User: What chemical problem does a binder face on the 2Fe-2S iron-sulfur cluster binding domain-containing protein from a Spirochaetales bacterium?

Target: MIITLDLNGKEETLDIDPSLRLIHLLRNTFGLLGTKEGCLHGHCGYCLVFLNDQLVLSCLTPAFSTHRGKVVTIEGFRGTPEYYDIEKGFLEVQYTPCGFCASARVLLTHAILQETLHPTEQMIRKRFTAILCRCTDPSRLVAGVQRAAAIRRHRQHAV

Starting minibinder: MSKLIILLKLQFKIEVKFKEMIEENDDEDEEEEDKIFKKFHKIFLKIQKLFLRGDSEESFEDVIEEIKDNPEIMKIFMEVLEEKEKKNN

The predicted pose of the binder on its target:
């Protein structure tokens, strides 16, 4: 099956097996290892990426569904002003997610901040139930997301 | 977590249907193939939203609302629900 996609701002065309999962396309075909494997059944959330500006579980996403679409992984998000807002926010509250969930937590934070720059503690806690990792202090996660929101508000107003 | 299992089964059956529709497209009607991709992609993104809401509710109102305009997908959903009922007996 021939597909075309915009992967992290670059057009890619390839022949894939119709049963190929997006996580394995990203990791094995493109070497984009920032998207982590976990449960592979939608429970842990480690595999989050953006498809057409919507957050998806790449382990549950068939690679063919990316045809004529846009995929953004943590590698493509890194270096953007939006990534910086989140990185700085997490740093300032001393929130350091583990290597397995870090990419997913950054991308989910961005998805939240695209919905609102004033996320409540309740909203943050509810949304982050999608990522199951024991490494995280929930109070620091909430503080980190809210700090990232404040940084993004200031950056957008300064423009 | 029976809603998550139902969503996984629904997605798998829809993927099988999509593969069948692509295989039955008698070679290289690219316009028809594009219509099949767009239809599947739209449904698939809506199902992904349901996985990511963090809801543990047993209600399927949001699933039904997303698929009600597609009789083929609604039929598949009802088949998945019937399979669950048989296993719970």
């Amino acid at each position: 099956m021939i597909i075309t996609l915009d992967l992290n701002g670059k057009e890619e065309t390839l022949d894939i097996d119709p049963s190929l999962r997006l996580i394995h396309l990203l990791r094995n075909t493109f070497g984009l290892l920032g998207t982590k494997e976990g449960c592979l059944h939608g429970h842990c959330g480690y595999c989050l990426v953006f498809l057409n500006d919507q957050l998806v579980l790449s382990c549950l996403t068939p690679a063919f569904s990316t045809h004529r679409g846009k995929v953004v992984t943590i590698e493509g998000f890194r270096g953007t002003p939006e990534y910086y807002d989140i990185e700085k926010g997490f740093l300032e509250v001393q929130y350091t997610p583990c290597g397995f969930c870090a990419s997913a937590r950054v991308l989910l934070t961005h998805a939240i901040l695209q919905e609102t720059l004033h996320p409540t503690e309740q909203m943050i806690r509810k949304r982050f139930t999608a990522i199951l990792c024991r490494c995280t202090d929930p109070s620091r996660l909430v503080a980190g997301v809210q700090r990232a929101a404040a940084i993004r508000r200031h950056r957008q107003h300064a423009v | 977590m029976s809603k998550l299992i139902i969503l996984l089964k629904l997605q798998f059956k829809i993927e099988v249907k999509f593969k069948e529709m692509i295989e039955e497209n008698d070679d290289e009607d690219e316009e028809e193939e594009d219509k099949i991709f767009k239809k599947f992609h739209k449904i698939f993104l809506k199902i992904q939203k349901l996985f990511l809401r963090g809801d543990s509710e047993e209600s399927f109102e949001d699933v039904i609302e997303e698929i009600k305009d597609n009789p083929e997908i609604m039929k598949i959903f009802m088949e998945v629900l019937e399979e669950k009922e048989k296993k719970n007996n």

Expert: The site mixes exposed nonpolar side chains with backbone polar groups and flanking arginines. The binder's two helices must cover the greasy parts while compensating the polar groups they shield from water. All structures and binding effects described here are computed, not measured.

User: Taking each variant against the best design so far, what does F44N do to the binder?

Expert: F44, in helix 2, rests against target T61 and P62. The mutation is predicted to weaken binding, and the model finds no reliable binding arrangement. A small amide is probably a poor substitute for a ring on this surface. The starting design stays.

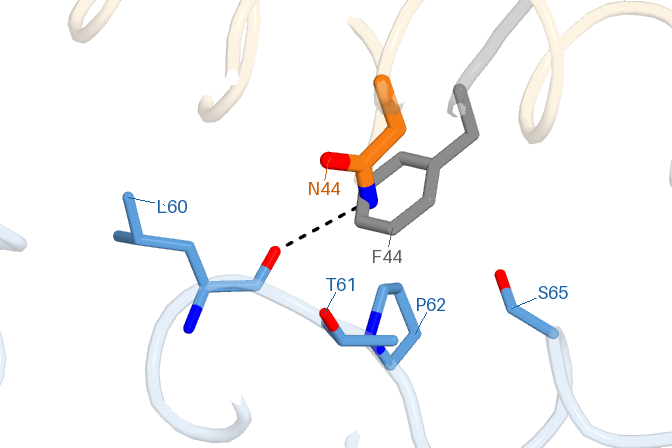
F44N near target L60, T61, P62 and S65, with the old side chain gray, the new one orange and target residues blue. In every panel, a dashed line is a polar contact in that particular model; the text follows the consensus of the predictions, so the two can differ.

User: And L45F, next door?

Expert: L45 touches target Q54 and hydrogen-bonds to it through its own backbone. Predicted binding is stronger, so F45 carries forward. The ring reaches target L51, Q54 and V56, and this wider coverage may outweigh the loss of that bond and of one from binder H41 to target N52.

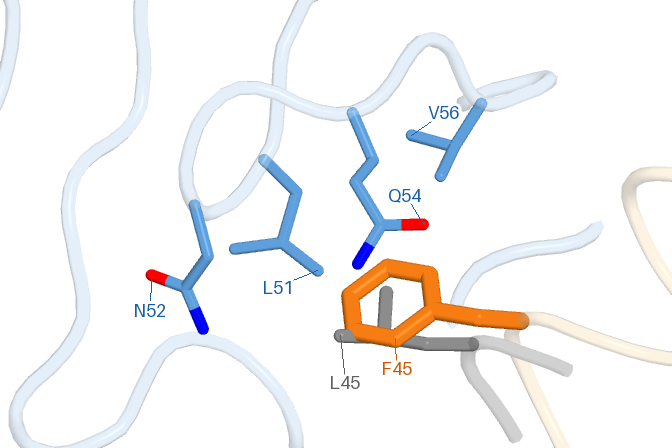
L45F with target L51, N52, Q54 and V56.

User: What about E15M, in helix 1?

Expert: E15 forms a salt bridge with target R21 and lies against P62 and F64. The modelled interface deteriorates, and E15 stays. Methionine retains only the P62 contact, and the likely cost is leaving the arginine without its counter-charge.

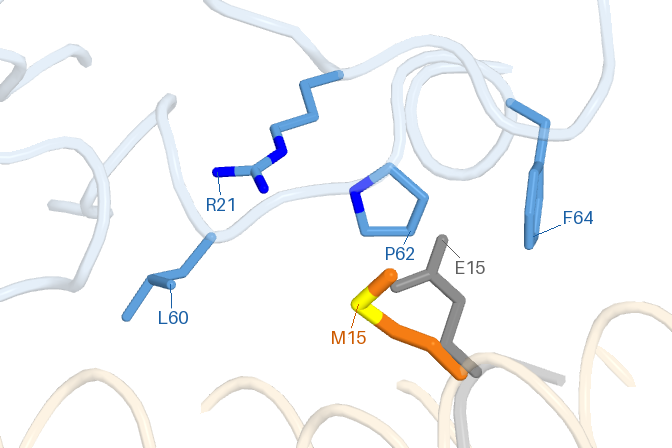
E15M with target R21, L60, P62 and F64.

User: Does K19R matter, given that the charge is unchanged?

Expert: K19 at this stage touches only target P18. The mutation is predicted to be beneficial and is kept. Arginine also reaches target F64, while binder F44 recovers a contact with P62. The longer side chain and flat guanidinium may cover this patch better.

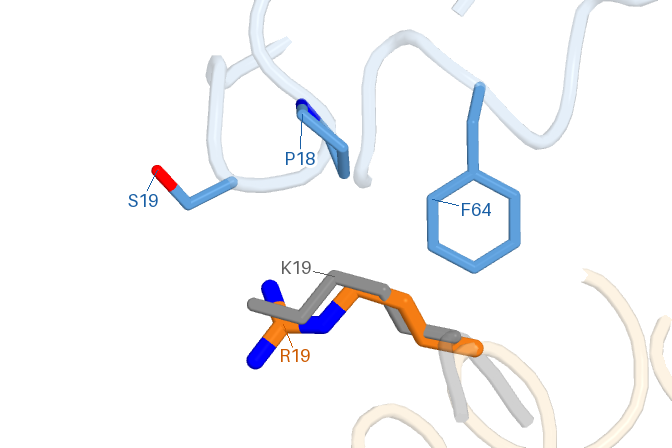
K19R with target P18, S19 and F64.

User: How does E15H fare?

Expert: It replaces the glutamate paired with target R21. This is predicted to be deleterious, so it is dropped. Histidine touches only target P62 and, although polar, cannot supply the negative charge that seems useful here.

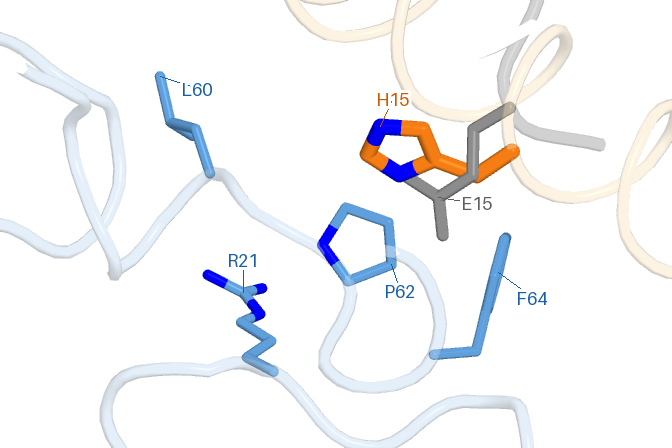
E15H with target R21, L60, P62 and F64.

User: What happens with I5E/L8A/F45L/F51Y?

Expert: I5 has no stable partner. L8 meets target H41 and L60, F45 covers L51, Q54 and V56, and F51 meets L57 and L60. Predicted binding is weaker, and the set is discarded. E5 and A8 make no lasting contact, L45 falls back to target Q54, and Y51 keeps only L57. Reduced nonpolar coverage is a plausible cause, but no single mutation can be blamed.

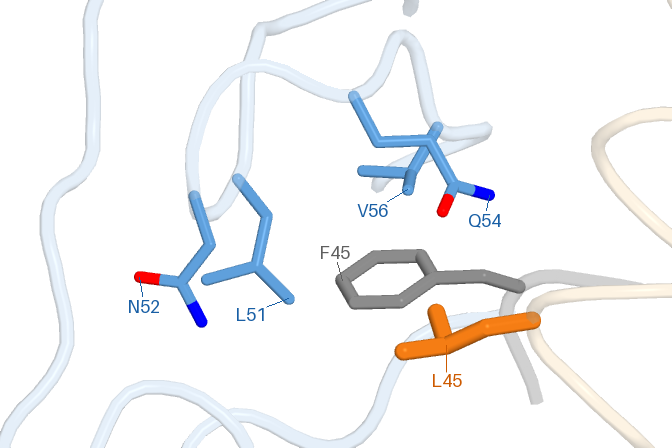
F45L, one mutation of this variant, with target L51, N52, Q54 and V56.

User: And F37I/H41R, on helix 2?

Expert: F37 lies against target F64 and H67, while binder H41 touches target S65 and hydrogen-bonds to its backbone. The modelled interface improves, and both mutations carry forward. I37 keeps the old partners and adds S65. R41 bonds to the backbone of both S65 and H67, as suits a side chain with several hydrogen-bond donors. Either mutation could be responsible.

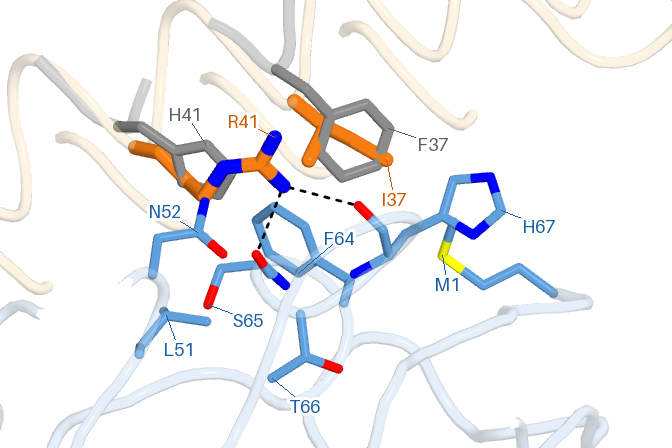
F37I/H41R with target M1, L51, N52, F64, S65, T66 and H67.

User: What does E15H/Q48N do?

Expert: E15 still pairs with target R21, and Q48 touches V56 and hydrogen-bonds to the L57 backbone. The pair is predicted to weaken binding and is not adopted. H15 bonds to the backbone of target P18, and N48 to those of L55 and L57. These bonds apparently cannot offset the missing salt bridge, though the effect of N48 alone is unknown.

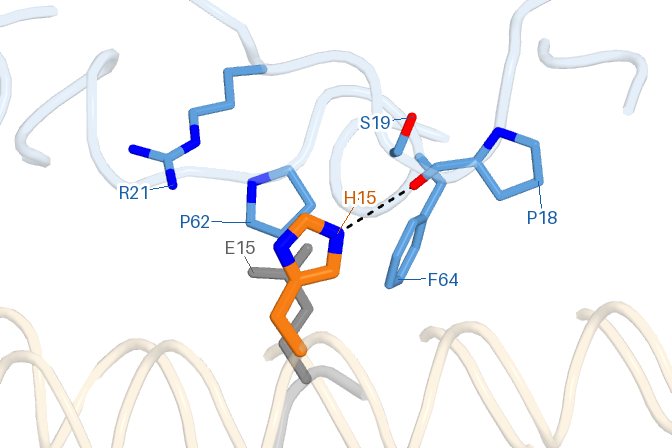
E15H, one mutation of this variant, with target P18, S19, R21, P62 and F64.

User: How does F44N behave in this newer design?

Expert: F44 now spans target V56, L60, T61 and P62. The mutation is again predicted to be deleterious, so F44 remains. Asparagine only grazes L60 and T61, probably leaving the nonpolar center of the site poorly covered.

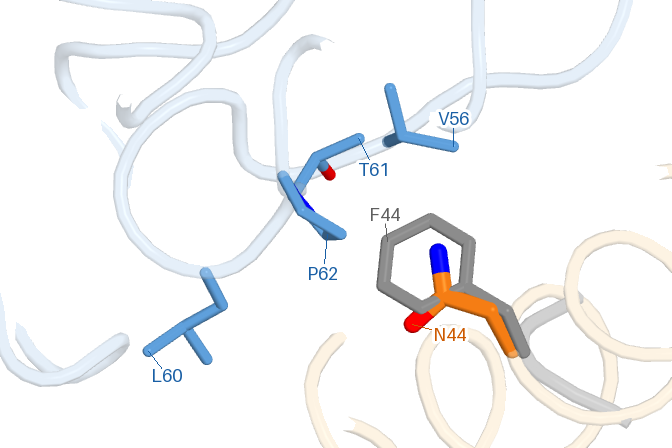
F44N with target V56, L60, T61 and P62.

User: What if R19A trims that arginine?

Expert: R19 lies across target P18, S19 and F64, close to the like charge of R21. Predicted binding is much weaker, and R19 is retained. Alanine touches target M1, P18 and F64, but the whole binder shifts, breaking the salt bridge from binder E15 and the hydrogen bond from binder Q11 to target L60. The long side chain may hold helix 1 in position, which would outweigh any charge repulsion.

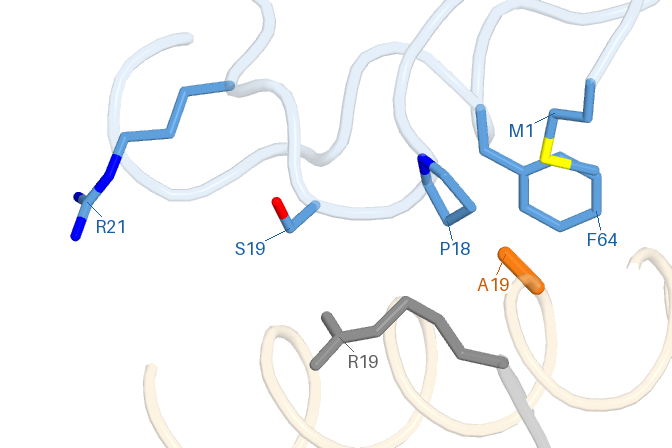
R19A with target M1, P18, S19, R21 and F64.

User: And L8A/F12R?

Expert: L8 contacts target H41 and L60, whereas F12 has no consistent partner. The pair is predicted to be neutral and is not carried forward. A8 just brushes target H41, and R12 sits near the positive R21. Neither looks favorable, so the tolerance suggests these positions contribute little, unless opposing effects cancel.

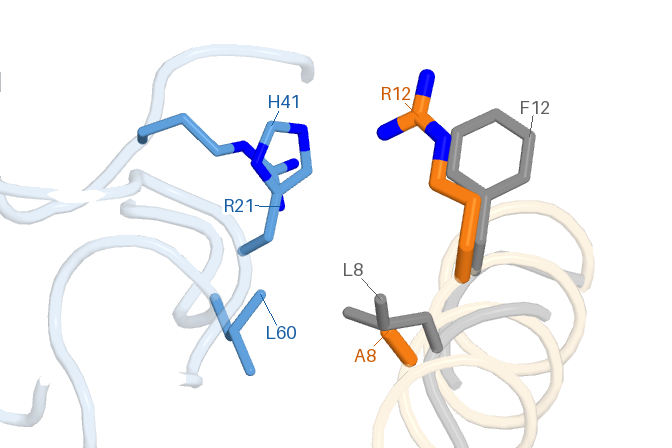
L8A/F12R with target R21, H41 and L60.

User: What about reverting position 45 alone, with F45L?

Expert: F45 now touches target L51, N52, Q54 and V56. Predicted binding is essentially unchanged, and F45 stays. Leucine meets L51 and Q54 and restores the backbone hydrogen bond, while binder R41 also leans onto L51. The ring's earlier advantage may depend on its neighbors, as position 41 was then histidine.

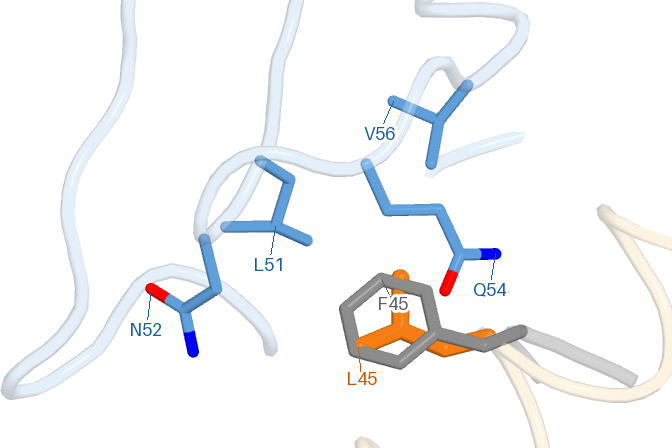
F45L with target L51, N52, Q54 and V56.

User: How does F44M compare?

Expert: It removes the ring covering target V56, L60, T61 and P62. The modelled interface holds about level, so the best design so far stands. Methionine settles against target T61 and S65, and binder Q48 gains a hydrogen bond to T61. Alongside the asparagine results, this suggests that nonpolar bulk matters more than aromaticity.

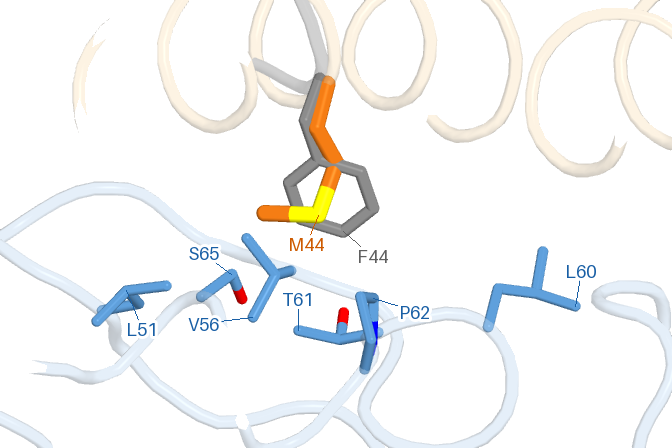
F44M with target L51, V56, L60, T61, P62 and S65.

User: What does shortening an acid with E33D do?

Expert: E33 only skims target M1, I2 and H67. The mutation is predicted to be neutral and is left out. Aspartate makes no persistent contact, while binder D34 picks up a hydrogen bond to H67. There was probably little to lose at this edge.

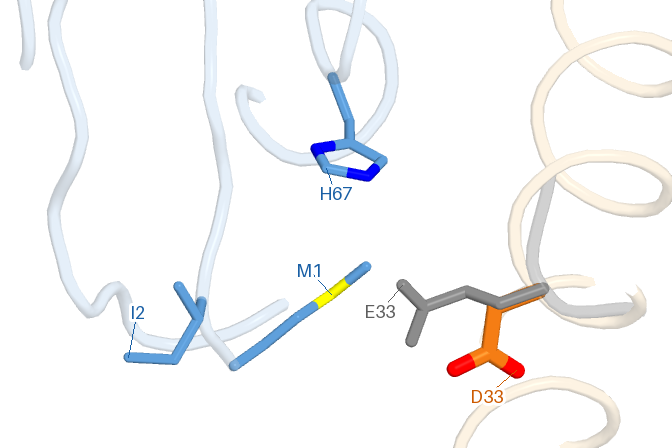
E33D with target M1, I2 and H67.

User: And Q11V, in helix 1?

Expert: Q11 hydrogen-bonds to the backbone of target L60. The mutation is predicted to weaken binding, so Q11 stays. Valine hardly reaches L60 and has no side-chain hydrogen-bonding group. Its branched shape also suits helices less well, so the lost bond may be only part of the cost.

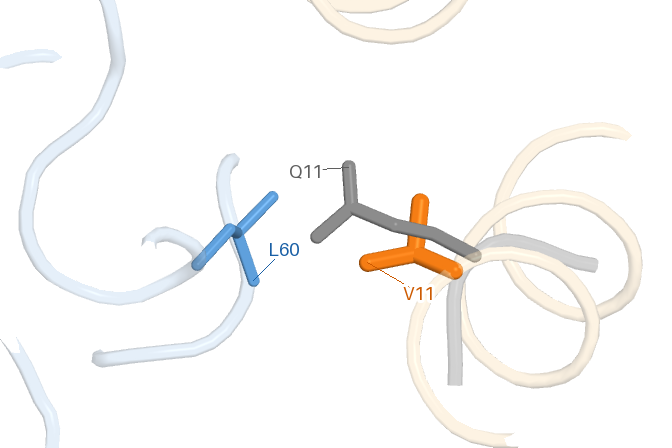
Q11V with target L60.

User: What about R53Y?

Expert: R53, at the end of helix 2, forms a salt bridge with target E115 and lies against the like-charged R127. Predicted binding is about the same, and R53 remains. Tyrosine contacts target L108 and R127, and binder L52 adds A130. New packing and relief from repulsion plausibly balance the lost salt bridge.

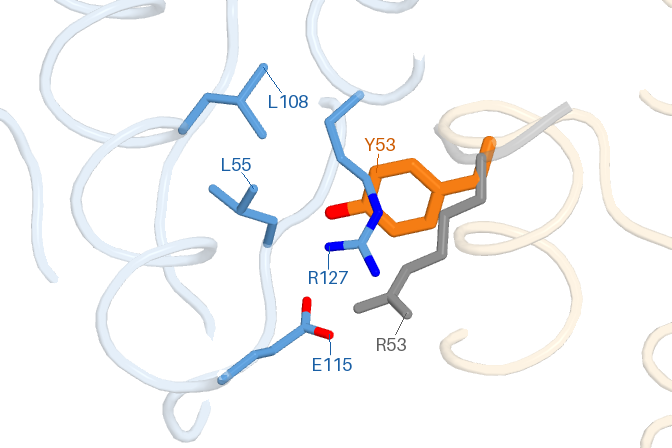
R53Y with target L55, L108, E115 and R127.

User: What does I5E/F45L/K49R/F51Y do?

Expert: I5 has no regular partner, F45 covers target L51, N52, Q54 and V56, K49 grazes Q54, and F51 meets L57 and L60. The combination is predicted to strengthen binding and is adopted. E5 stays unengaged, L45 touches target L51 and Q54 and bonds to the latter, and R49 still only grazes Q54. Y51 lies against L57 and G42 and hydrogen-bonds to the G42 backbone, while binder Q11 loses its bond to L60.

The tyrosine's bond is a tempting explanation, but no variant isolates it. The earlier set sharing three of these mutations lacked that bond, but it also included L8A and lacked K49R, I37 and R41.

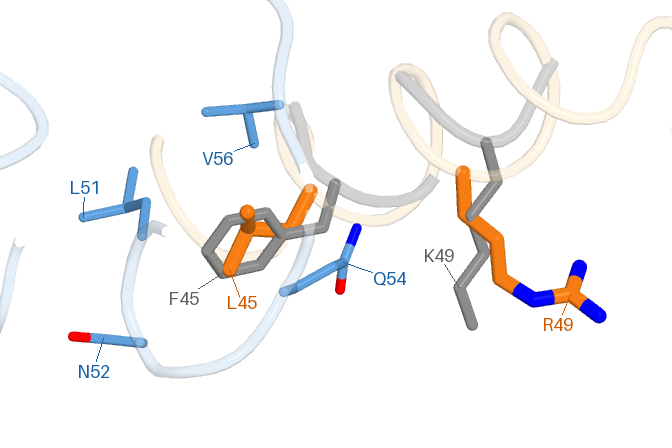
F45L and K49R, two mutations of this variant, with target L51, N52, Q54 and V56.

User: Which design is best overall?

Expert: That one, which differs from the start by I5E/K19R/F37I/H41R/K49R/F51Y. Its predicted binding is far stronger than the starting design's, and its interface is modelled with confidence.

Final design: MSKLEILLKLQFKIEVKFREMIEENDDEDEEEEDKIIKKFRKIFLKIQRLYLRGDSEESFEDVIEEIKDNPEIMKIFMEVLEEKEKKNN

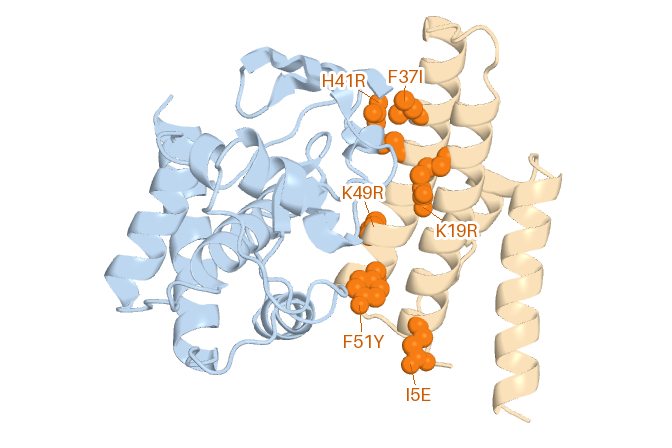
The final complex, with the target pale blue, the binder pale orange and side chains that differ from the start as orange spheres.

User: So what does this target want from a binder?

Expert: The predictions favor a nonpolar core with well-placed polar groups around it. Binder position 44 needs a large nonpolar side chain, phenylalanine or methionine, over the target surface around T61. Binder I37 and F40 cover target F64, and binder L52 covers L48, L55 and L57, although the last two binder positions are untested. Position 45 accepts leucine or phenylalanine in the later designs.

On helix 1, the predictions favor glutamate at 15 opposite target R21, a long arginine at 19 over P18 and F64, and glutamine over valine at 11. Binder R41, Q48 and Y51 hydrogen-bond to the target backbone, though none is tested alone. Positions 33 and 53 look more permissive.

The changes to avoid are a small polar residue at 44, loss of the acid at 15, and above all truncation at 19, which is predicted to unseat the binder.